The target was an alpha/beta hydrolase family protein from Arthrobacter.

Target sequence: MISRSPGNSLEPMGEETVIVGHSFRSSMALLRLAASAPEPLPRGMVLLATPFWGQEDWQAKYALPADFTLPPGLPVFLHHCRDDGTVPFEHLDSYERLLPDAVIRRHETGGHQFEERMDAVAGDMAALGS

Starting binder sequence: MSFRGAELVYSDEEIRVYRTPDGEYFAYIAPSGQFPIPFDEPELSEEERIRALVKFARALIRELKKLGFKMEPPKPYSAQ

Structure prediction before any mutation:
């Protein structure tokens, strides 16, 4: 099969890197982005089942700043399954409101671990890696 | 996002897992586009984190292969 490469990168970091995060680590990746933009930025981010902190029982110390916006031109995909029993699906609605430039992927099933849903995740990764 | 100073803690033909000095873990795969996959559950042991990351990365590799990607051995990770 044909290998797809964005180029001959000497570094697996920065522009040639696609960040895939899950659950707590997804929210930490966003918090790191908010605290200081990495240099260079990743090629894009695919974030799964991401908690939206600072509301109800979700600790405020992990919350993104209310005025946070994504760096211009950074593709960010946020995926969540309606049947997630760990992070309520409604957190995705909060991200859609905070981050209007993010791409939102709503799934009916897959749970917190994205069982039988990794095809959608890989699709977004592949689009970033082409 | 720089993963400078990361230490290799797992390696096979398609997947490498690194630990940063901050105690973060990521999987690195090379379908000719490097995909660090930061994955961390706060209460897991190192062995459990590695196992979870490898399982996650393997599932992604399976789907990428269906999309036509050919997996190559990951190059050694190096932050400049």
């Amino acid at each position: 099969m044909i290998s797809r490469s964005p180029g001959n990168s000497l570094e697996p970091m920065g522009e040639e890197t696609v960040i895939v995060g899950h659950s707590f680590r997804s929210s930490m990746a966003l918090l790191r982005l908010a605290a200081s933009a990495p240099e260079p930025l990743p090629r894009g981010m695919v974030l799964l089942a991401t908690p939206f902190w600072g509301q109800e029982d979700w600790q405020a110390k992990y919350a993104l700043p209310a005025d946070f916006t994504l760096p211009p031109g950074l593709p960010v995909f946020l995926h969540h399954c309606r049947d997630d029993g760990t992070v309520p699906f409604e957190h995705l609605d909060s991200y859609e409101r905070l981050l209007p430039d993010a791409v939102i992927r709503r799934h009916e099933t897959g749970g917190h671990q994205f069982e039988e849903r990794m095809d959608a995740v890989a699709g977004d990764m592949a689009a970033l890696g082409s | 996002m720089s993963f400078r100073g990361a230490e290799l803690v797992y390696s096979d033909e398609e997947i490498r897992v690194y630990r940063t000095p901050d105690g973060e873990y990521f999987a690195y795969i090379a379908p000719s586009g490097q995909f660090p996959i930061p994955f961390d559950e706060p209460e897991l042991s190192e062995e459990e984190r590695i196992r979870a990351l490898v399982k996650f990365a393997r599932a992604l590799i399976r789907e990428l292969k269906k999309l036509g990607f050919k997996m190559e051995p990951p190059k050694p990770y190096s932050a400049q």

All structures and outcomes described here were predicted by models, and none has been checked by experiment.

## Mutant 1: P38E+L60S+L64E

Following P38E+L60S+L64E, predicted binding to the target was greatly reduced. In the starting design, which served as the reference, P38 of the binder's fourth strand lay against target strand residues I19 and V20. On the binder's helix, L60 met target helix residues M118, V121, A122 and M125, and L64 met A122. The mutant could not be placed reliably on the target. Polar and charged groups probably suited these nonpolar surfaces poorly, although no single replacement could be blamed.

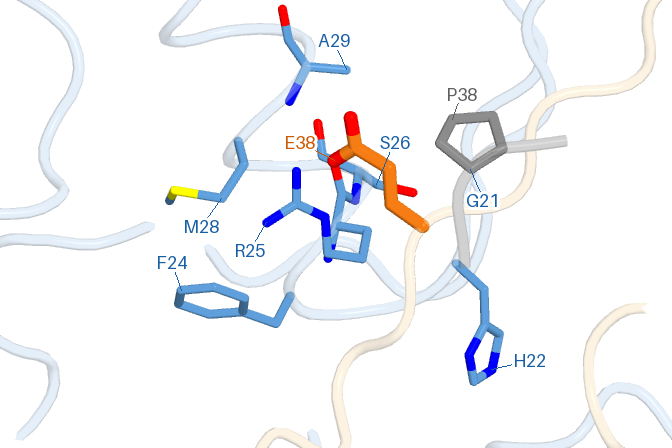
P38E near target G21, H22 and R25, with the mutant laid onto the earlier design's pose, the old side chain in gray, the new one in orange and target residues in blue. In every panel, a dashed line is a polar contact in that particular model; the description keeps to bonds found in a majority of the models.

## Mutant 2: Q80E

Against the target, the Q80E variant was predicted to perform on par with the reference. Neither glutamine nor glutamate at the binder's C-terminus made a lasting contact. The binder moved, losing the backbone hydrogen bond from its M1 to target P40 and the salt bridge from its E24 to target R32, at no evident cost. The starting design remained the reference.

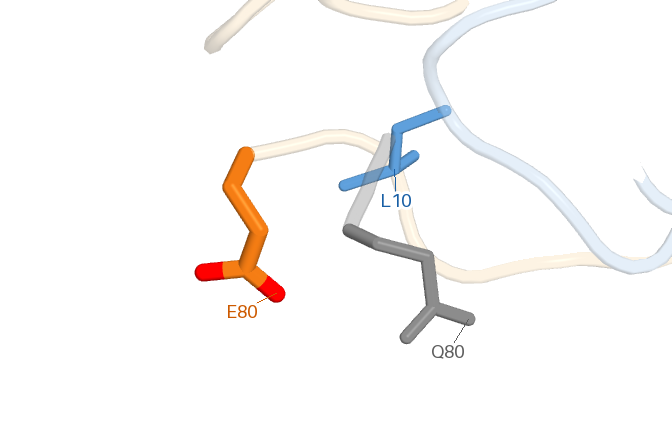
Q80E and target L10, with the old binder laid onto the new pose.

## Mutant 3: L60F

L60F was likely a major setback, and it was not kept. Leucine had fitted against M118, V121, A122 and M125 on the target helix, whereas with phenylalanine no dependable binding arrangement emerged. Both side chains are hydrophobic, which suggested a problem of size or shape: a rigid ring may not have fitted the space that leucine filled.

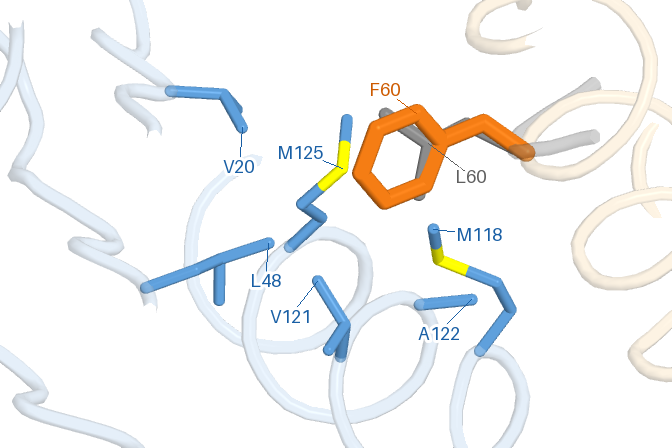
L60F with target V20, L48, M118, V121, A122 and M125.

## Mutant 4: S32N

With S32N, the modelled complex seemed just as tightly bound. Serine in this binder loop had no persistent partner, while asparagine formed a backbone hydrogen bond with target V18. The binder also shifted, and its F3, F35 and P36 lost contact with target M13, M125 and T17, respectively. The gain and the losses may have cancelled, and the reference was unchanged.

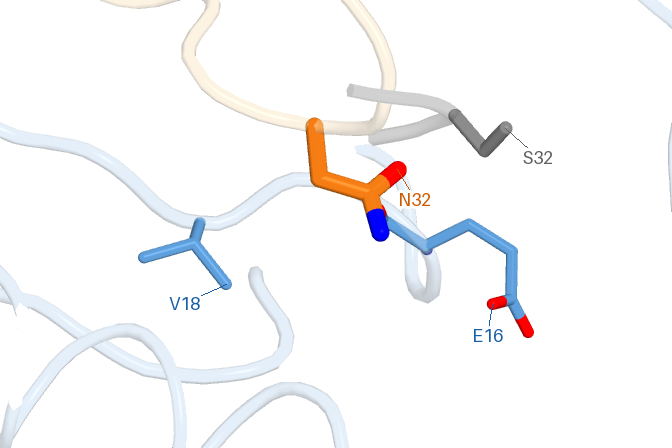
S32N near target E16 and V18, with the old binder laid onto the new pose.

## Mutant 5: D22Y

D22Y probably left the binder holding the target just as tightly, and it was not adopted. The loop aspartate had formed a salt bridge with target R32, and tyrosine found no regular partner. As the binder resettled, its E24 also let go of R32, and its M1 and F3 lost interactions, while F35 gained contact with target V20 and P38 with target H22. Either the charge pairs with R32 contributed little or the new packing made up for them.

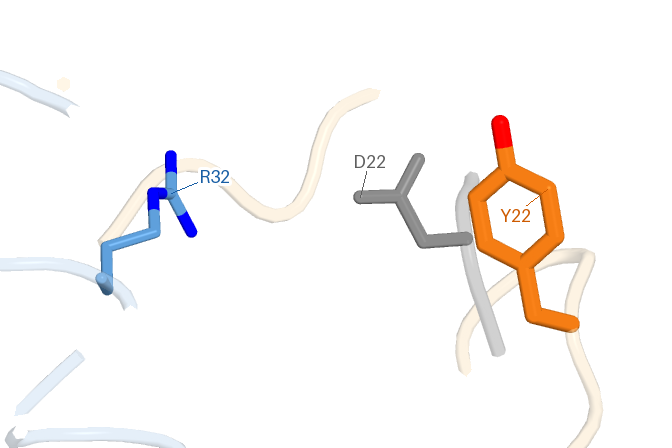
D22Y beside target R32.

## Mutant 6: Q34K+F69L+Y77E

Following Q34K+F69L+Y77E, computed binding was essentially unaltered, so the reference stood. All three positions lay in binder loops. K34 preserved the backbone hydrogen bond to target V18 and added contact with E16, and L69 rested on target A126 as phenylalanine had. Y77 had covered target P12 and M13, but in the shifted complex E77 only grazed N8. Neither aromatic ring appeared indispensable, though opposing effects could have been hidden in the combination.

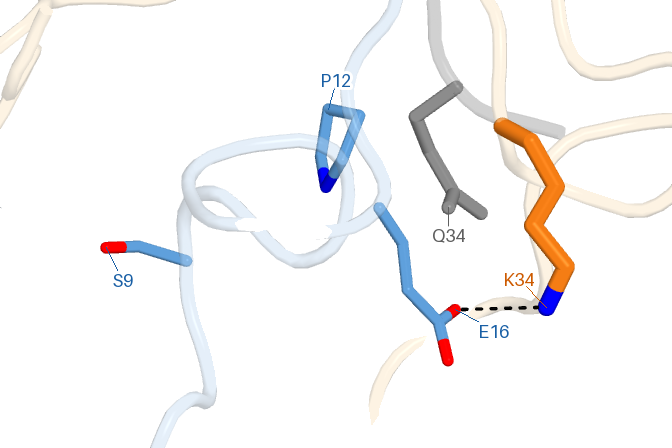
Q34K with target S9, P12 and E16.

## Mutant 7: E63H

Against the target, the E63H variant was predicted to perform worse than the reference, and it was set aside. Histidine at this position on the binder's helix touched the same target residues as glutamate, M118, D119 and A122, although the binder's placement changed. The contacts did not explain the decline. The ring may have followed this surface less well than the flexible glutamate chain did.

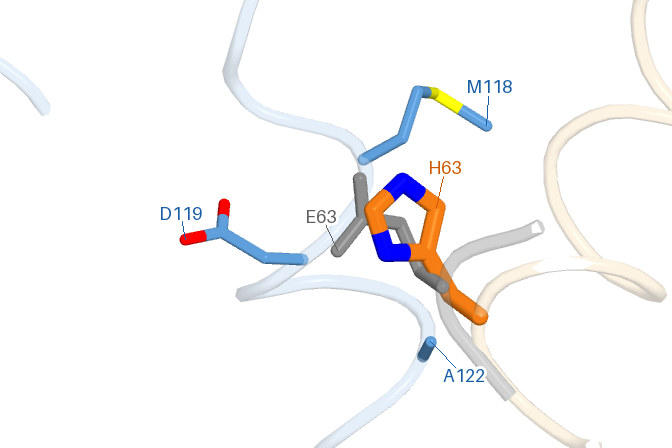
E63H against target M118, D119 and A122.

## Mutant 8: L67F

L67F was likely a setback. Leucine on the binder's helix had touched target A122, and phenylalanine spread farther, to G123 and A126. However, the binder was displaced: its F35 lost target V18, its F3 lost M13, and its M1 lost the backbone bond to P40. Alanine and glycine offer a shallow surface, so the larger ring may have gained local contact at the expense of the overall fit. Leucine was retained.

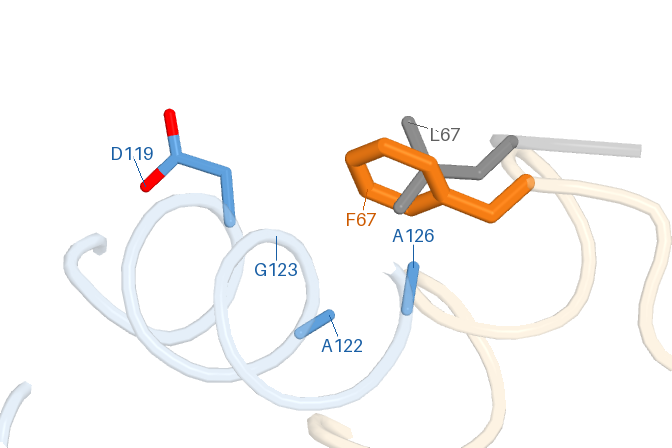
L67F beside target D119, A122, G123 and A126.

## Mutant 9: Q34P+P36V+Y77L

With Q34P+P36V+Y77L, the modelled complex seemed more tightly bound, and this mutant became the reference. P36, in the binder's fourth strand, had touched target T17 and made a backbone hydrogen bond with V20. Valine kept both interactions and also bonded to the backbone of V18. Proline lacks an amide hydrogen, so replacing it plausibly allowed fuller pairing with the target strand.

In the preceding loop, P34 maintained the backbone bond to target V18 and added contact with E16, while L77 gave up the tyrosine's contacts with P12 and M13. As the binder moved, its S32 bonded to the backbone of target G129 and its P38 reached R25, but its M1 parted from P40 and its F39 from H22. The benefit could not be assigned to any one replacement.

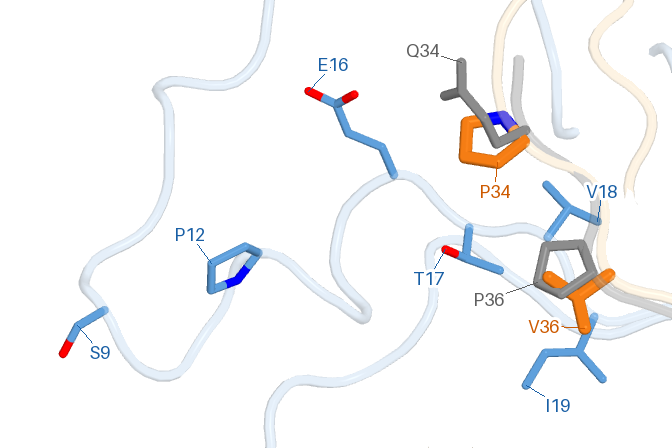
P36V and Q34P near target E16, T17, V18 and I19.

## Mutant 10: P38L

P38L probably left the binder holding the target more tightly, and it was carried into the reference. Proline had lain against target I19 and R25. Leucine kept the I19 contact and formed backbone hydrogen bonds with V20 and H22, extending the pairing between the strands. The accompanying shift brought binder F39 against target H22 and Q113, and binder F56 against H22, while the S32 bond to target G129 was lost.

Here a single replacement accounted for the gain, most likely by freeing a backbone amide while keeping a nonpolar side chain beside I19. Glutamate would also have supplied an amide, but it had been tried only alongside L60S and L64E.

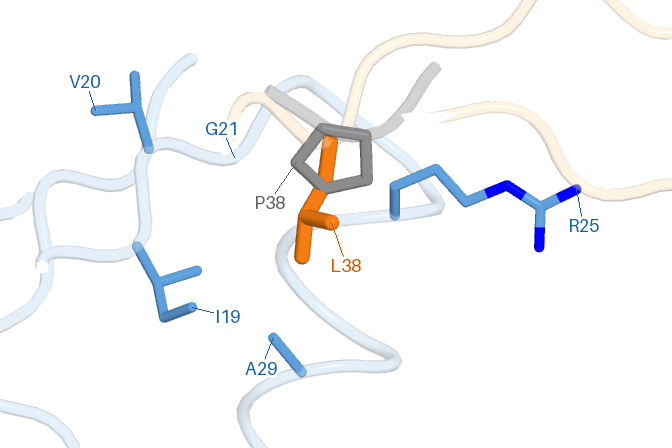
P38L with target I19, V20, G21, R25 and A29.

## Mutant 11: F39V+L64V+F69Y

Following F39V+L64V+F69Y, predicted binding was reduced, and the replacements were dropped. On the binder's strand, V39 still touched target H22 but no longer reached Q113. On its helix, L64 had spanned target A122, M125 and A126, whereas V64 met only A122. Y69 stayed against target A126 and hydrogen-bonded to its backbone, but lost the contact with G129. In the repositioned complex, the shorter valines may have cost more than the new bond repaid, although the effects were not separated.

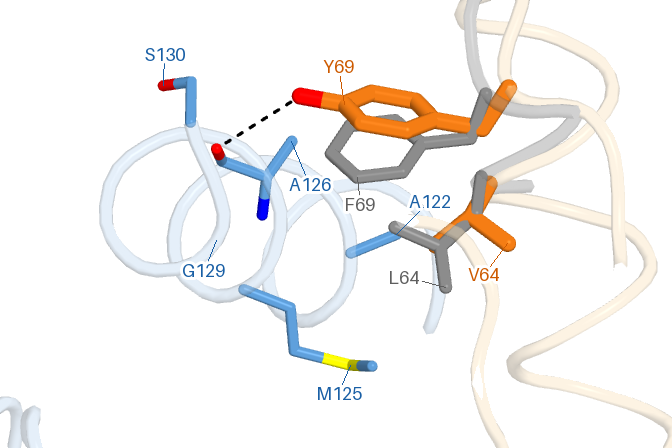
L64V and F69Y near target A122, M125, A126 and G129.

## Mutant 12: F39K

Against the target, the F39K variant was predicted to perform on par with the reference. Phenylalanine had rested against target H22 and Q113. Lysine still lay along H22 and formed hydrogen bonds with both residues. This polar patch apparently accepted either a ring or a long hydrogen-bond donor, each with more reach than valine. F39 stayed in the reference.

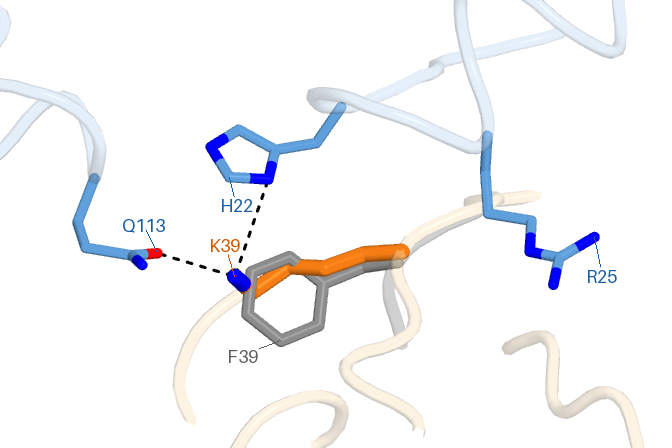
F39K with target H22, R25 and Q113.

## Mutant 13: P34V

P34V was likely a wash, and proline was kept. Valine lost the contact with target E16 but preserved the backbone hydrogen bond to V18. Glutamine, lysine and proline had all made that bond too, which suggested that this binder loop position worked mainly through its backbone.

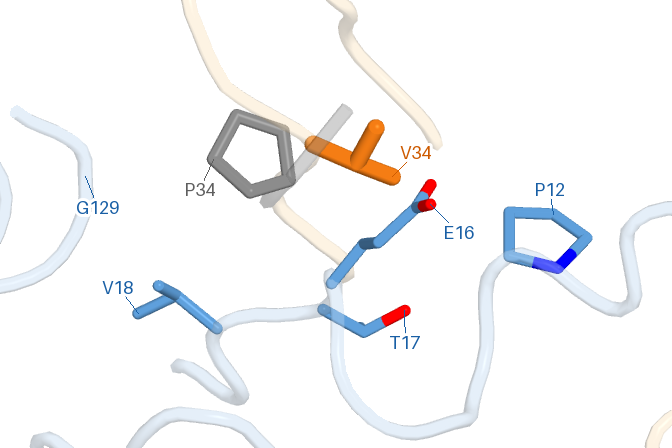
P34V near target E16, T17 and V18.

## Mutant 14: I37Y+F56M+L60Y

With I37Y+F56M+L60Y, the modelled complex seemed more loosely bound, and the reference was unchanged. Y37 met target V20 as isoleucine had, and Y60 kept leucine's contacts with M118, V121 and M125. The clearest difference was at position 56 of the binder's helix, where phenylalanine had bridged target H22 and M118 but methionine only brushed Q113. Binder F39 also lost target Q113. Removal of the bridging ring and crowding by the tyrosines were both plausible causes.

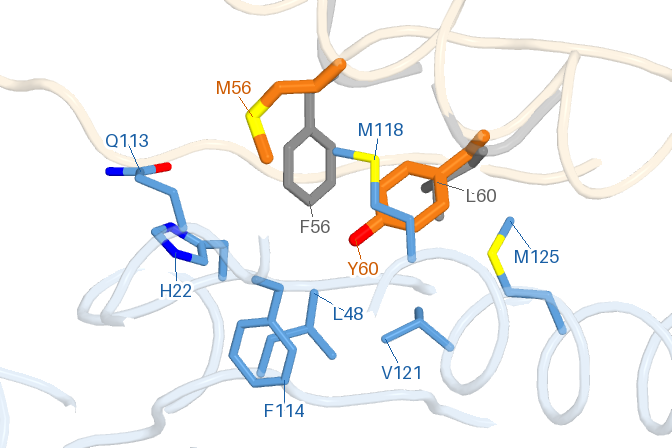
L60Y and F56M with target H22, L48, Q113, M118, V121 and M125.

## Mutant 15: S78P

S78P probably left the binder holding the target more tightly, and this mutant became the reference. Serine in the binder's C-terminal tail had made no sustained contact, and proline came only lightly against target P12. So faint a contact hardly explained the gain. Proline restricts backbone motion and may have steadied the tail.

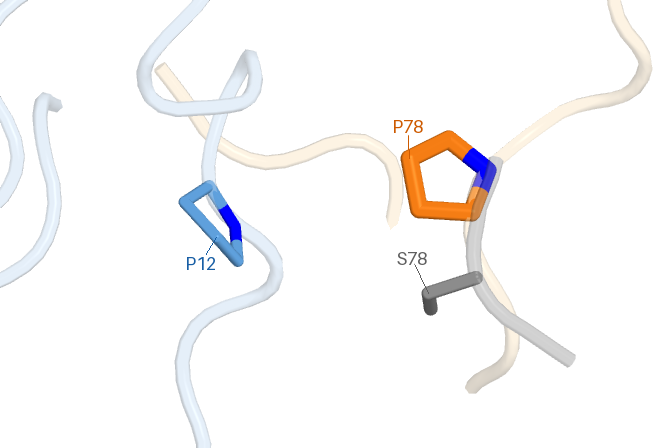
S78P near target P12, with the old binder laid onto the new pose.

## Mutant 16: L60F

Following L60F, now made in the updated reference, predicted binding was greatly reduced. Phenylalanine kept leucine's contacts with target M118, V121 and M125 and also reached V20. Binder L64 gained target A126, but binder F56 lost L48. As in mutant 3, the ring may have been too bulky, here perhaps disturbing the seating of F56. That reading was also consistent with the tyrosine-containing mutant 14, and leucine was retained.

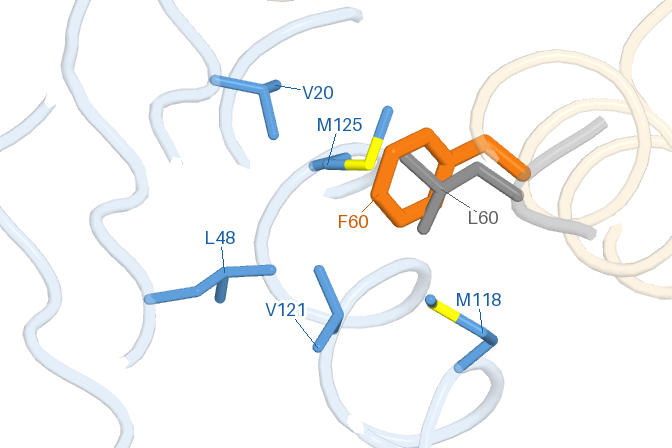
L60F among target V20, L48, M118, V121 and M125.

## Mutant 17: E63L

Against the target, the E63L variant was predicted to perform far worse than the reference, and it was discarded. Leucine touched target M118, D119 and A122, just as glutamate had. The binder shifted, however, so that its A59 lost target M118 and its L64 lost A122. New interactions from binder M1 to target P40, V36 to I19 and L64 to A126 evidently did not compensate. The contacts did not fully explain so large a decline, but the results with both leucine and histidine suggested that glutamate's flexibility or charge helped to seat the helix.

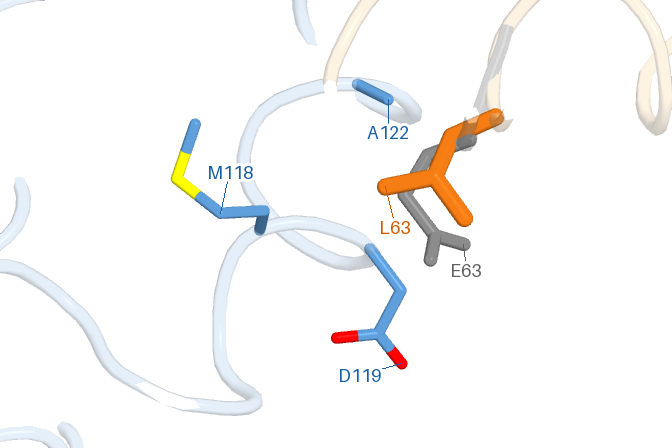
E63L against target M118, D119 and A122.

## The final design and the target's preferences

The best design overall was mutant 15, which carried Q34P+P36V+P38L+Y77L+S78P. It had a confidently modelled interface and was predicted to bind far better than the starting design.

Final binder sequence: MSFRGAELVYSDEEIRVYRTPDGEYFAYIAPSGPFVILFDEPELSEEERIRALVKFARALIRELKKLGFKMEPPKPLPAQ

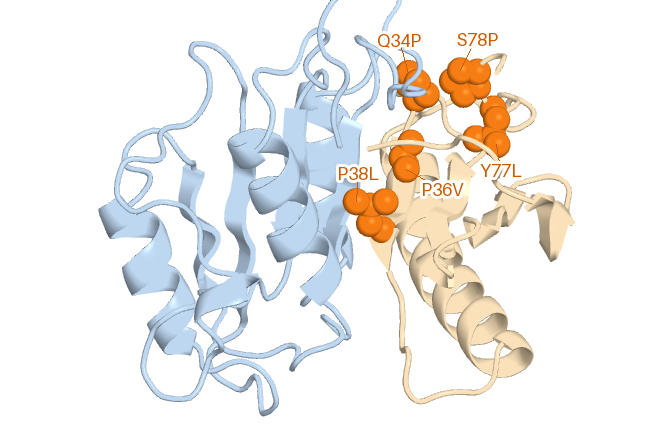
The whole final complex, with the target in pale blue, the binder in pale orange and the side chains that differ from the start as orange spheres.

The predictions favored a binder that paired its backbone at positions 34, 36 and 38 with target V18, V20 and H22. Nonpolar residues with a free amide suited the strand, with leucine preferred to proline at 38 and valine at 36 supported as part of a combination. Binder F35 and I37 supplied hydrophobic contact beside this pairing. Position 34 tolerated varied side chains, and position 39 accepted phenylalanine or lysine, both able to reach target H22 and Q113.

Against the target helix from M118 to A126, the predictions favored the original binder side chains: leucine at 60 and 67, glutamate at 63 and, on the evidence of combined replacements, phenylalanine at 56 and leucine at 64. At the periphery, proline was preferred to serine at 78. Binder E24 and D40 remained paired with target R25, whereas the salt bridges to R32 appeared dispensable.

The predictions argued against aromatic rings at binder positions 60 and 67, against histidine or leucine at 63 and, less directly, against polar or shortened side chains at 60 and 64. On this helix they favored a close match of shape over added bulk.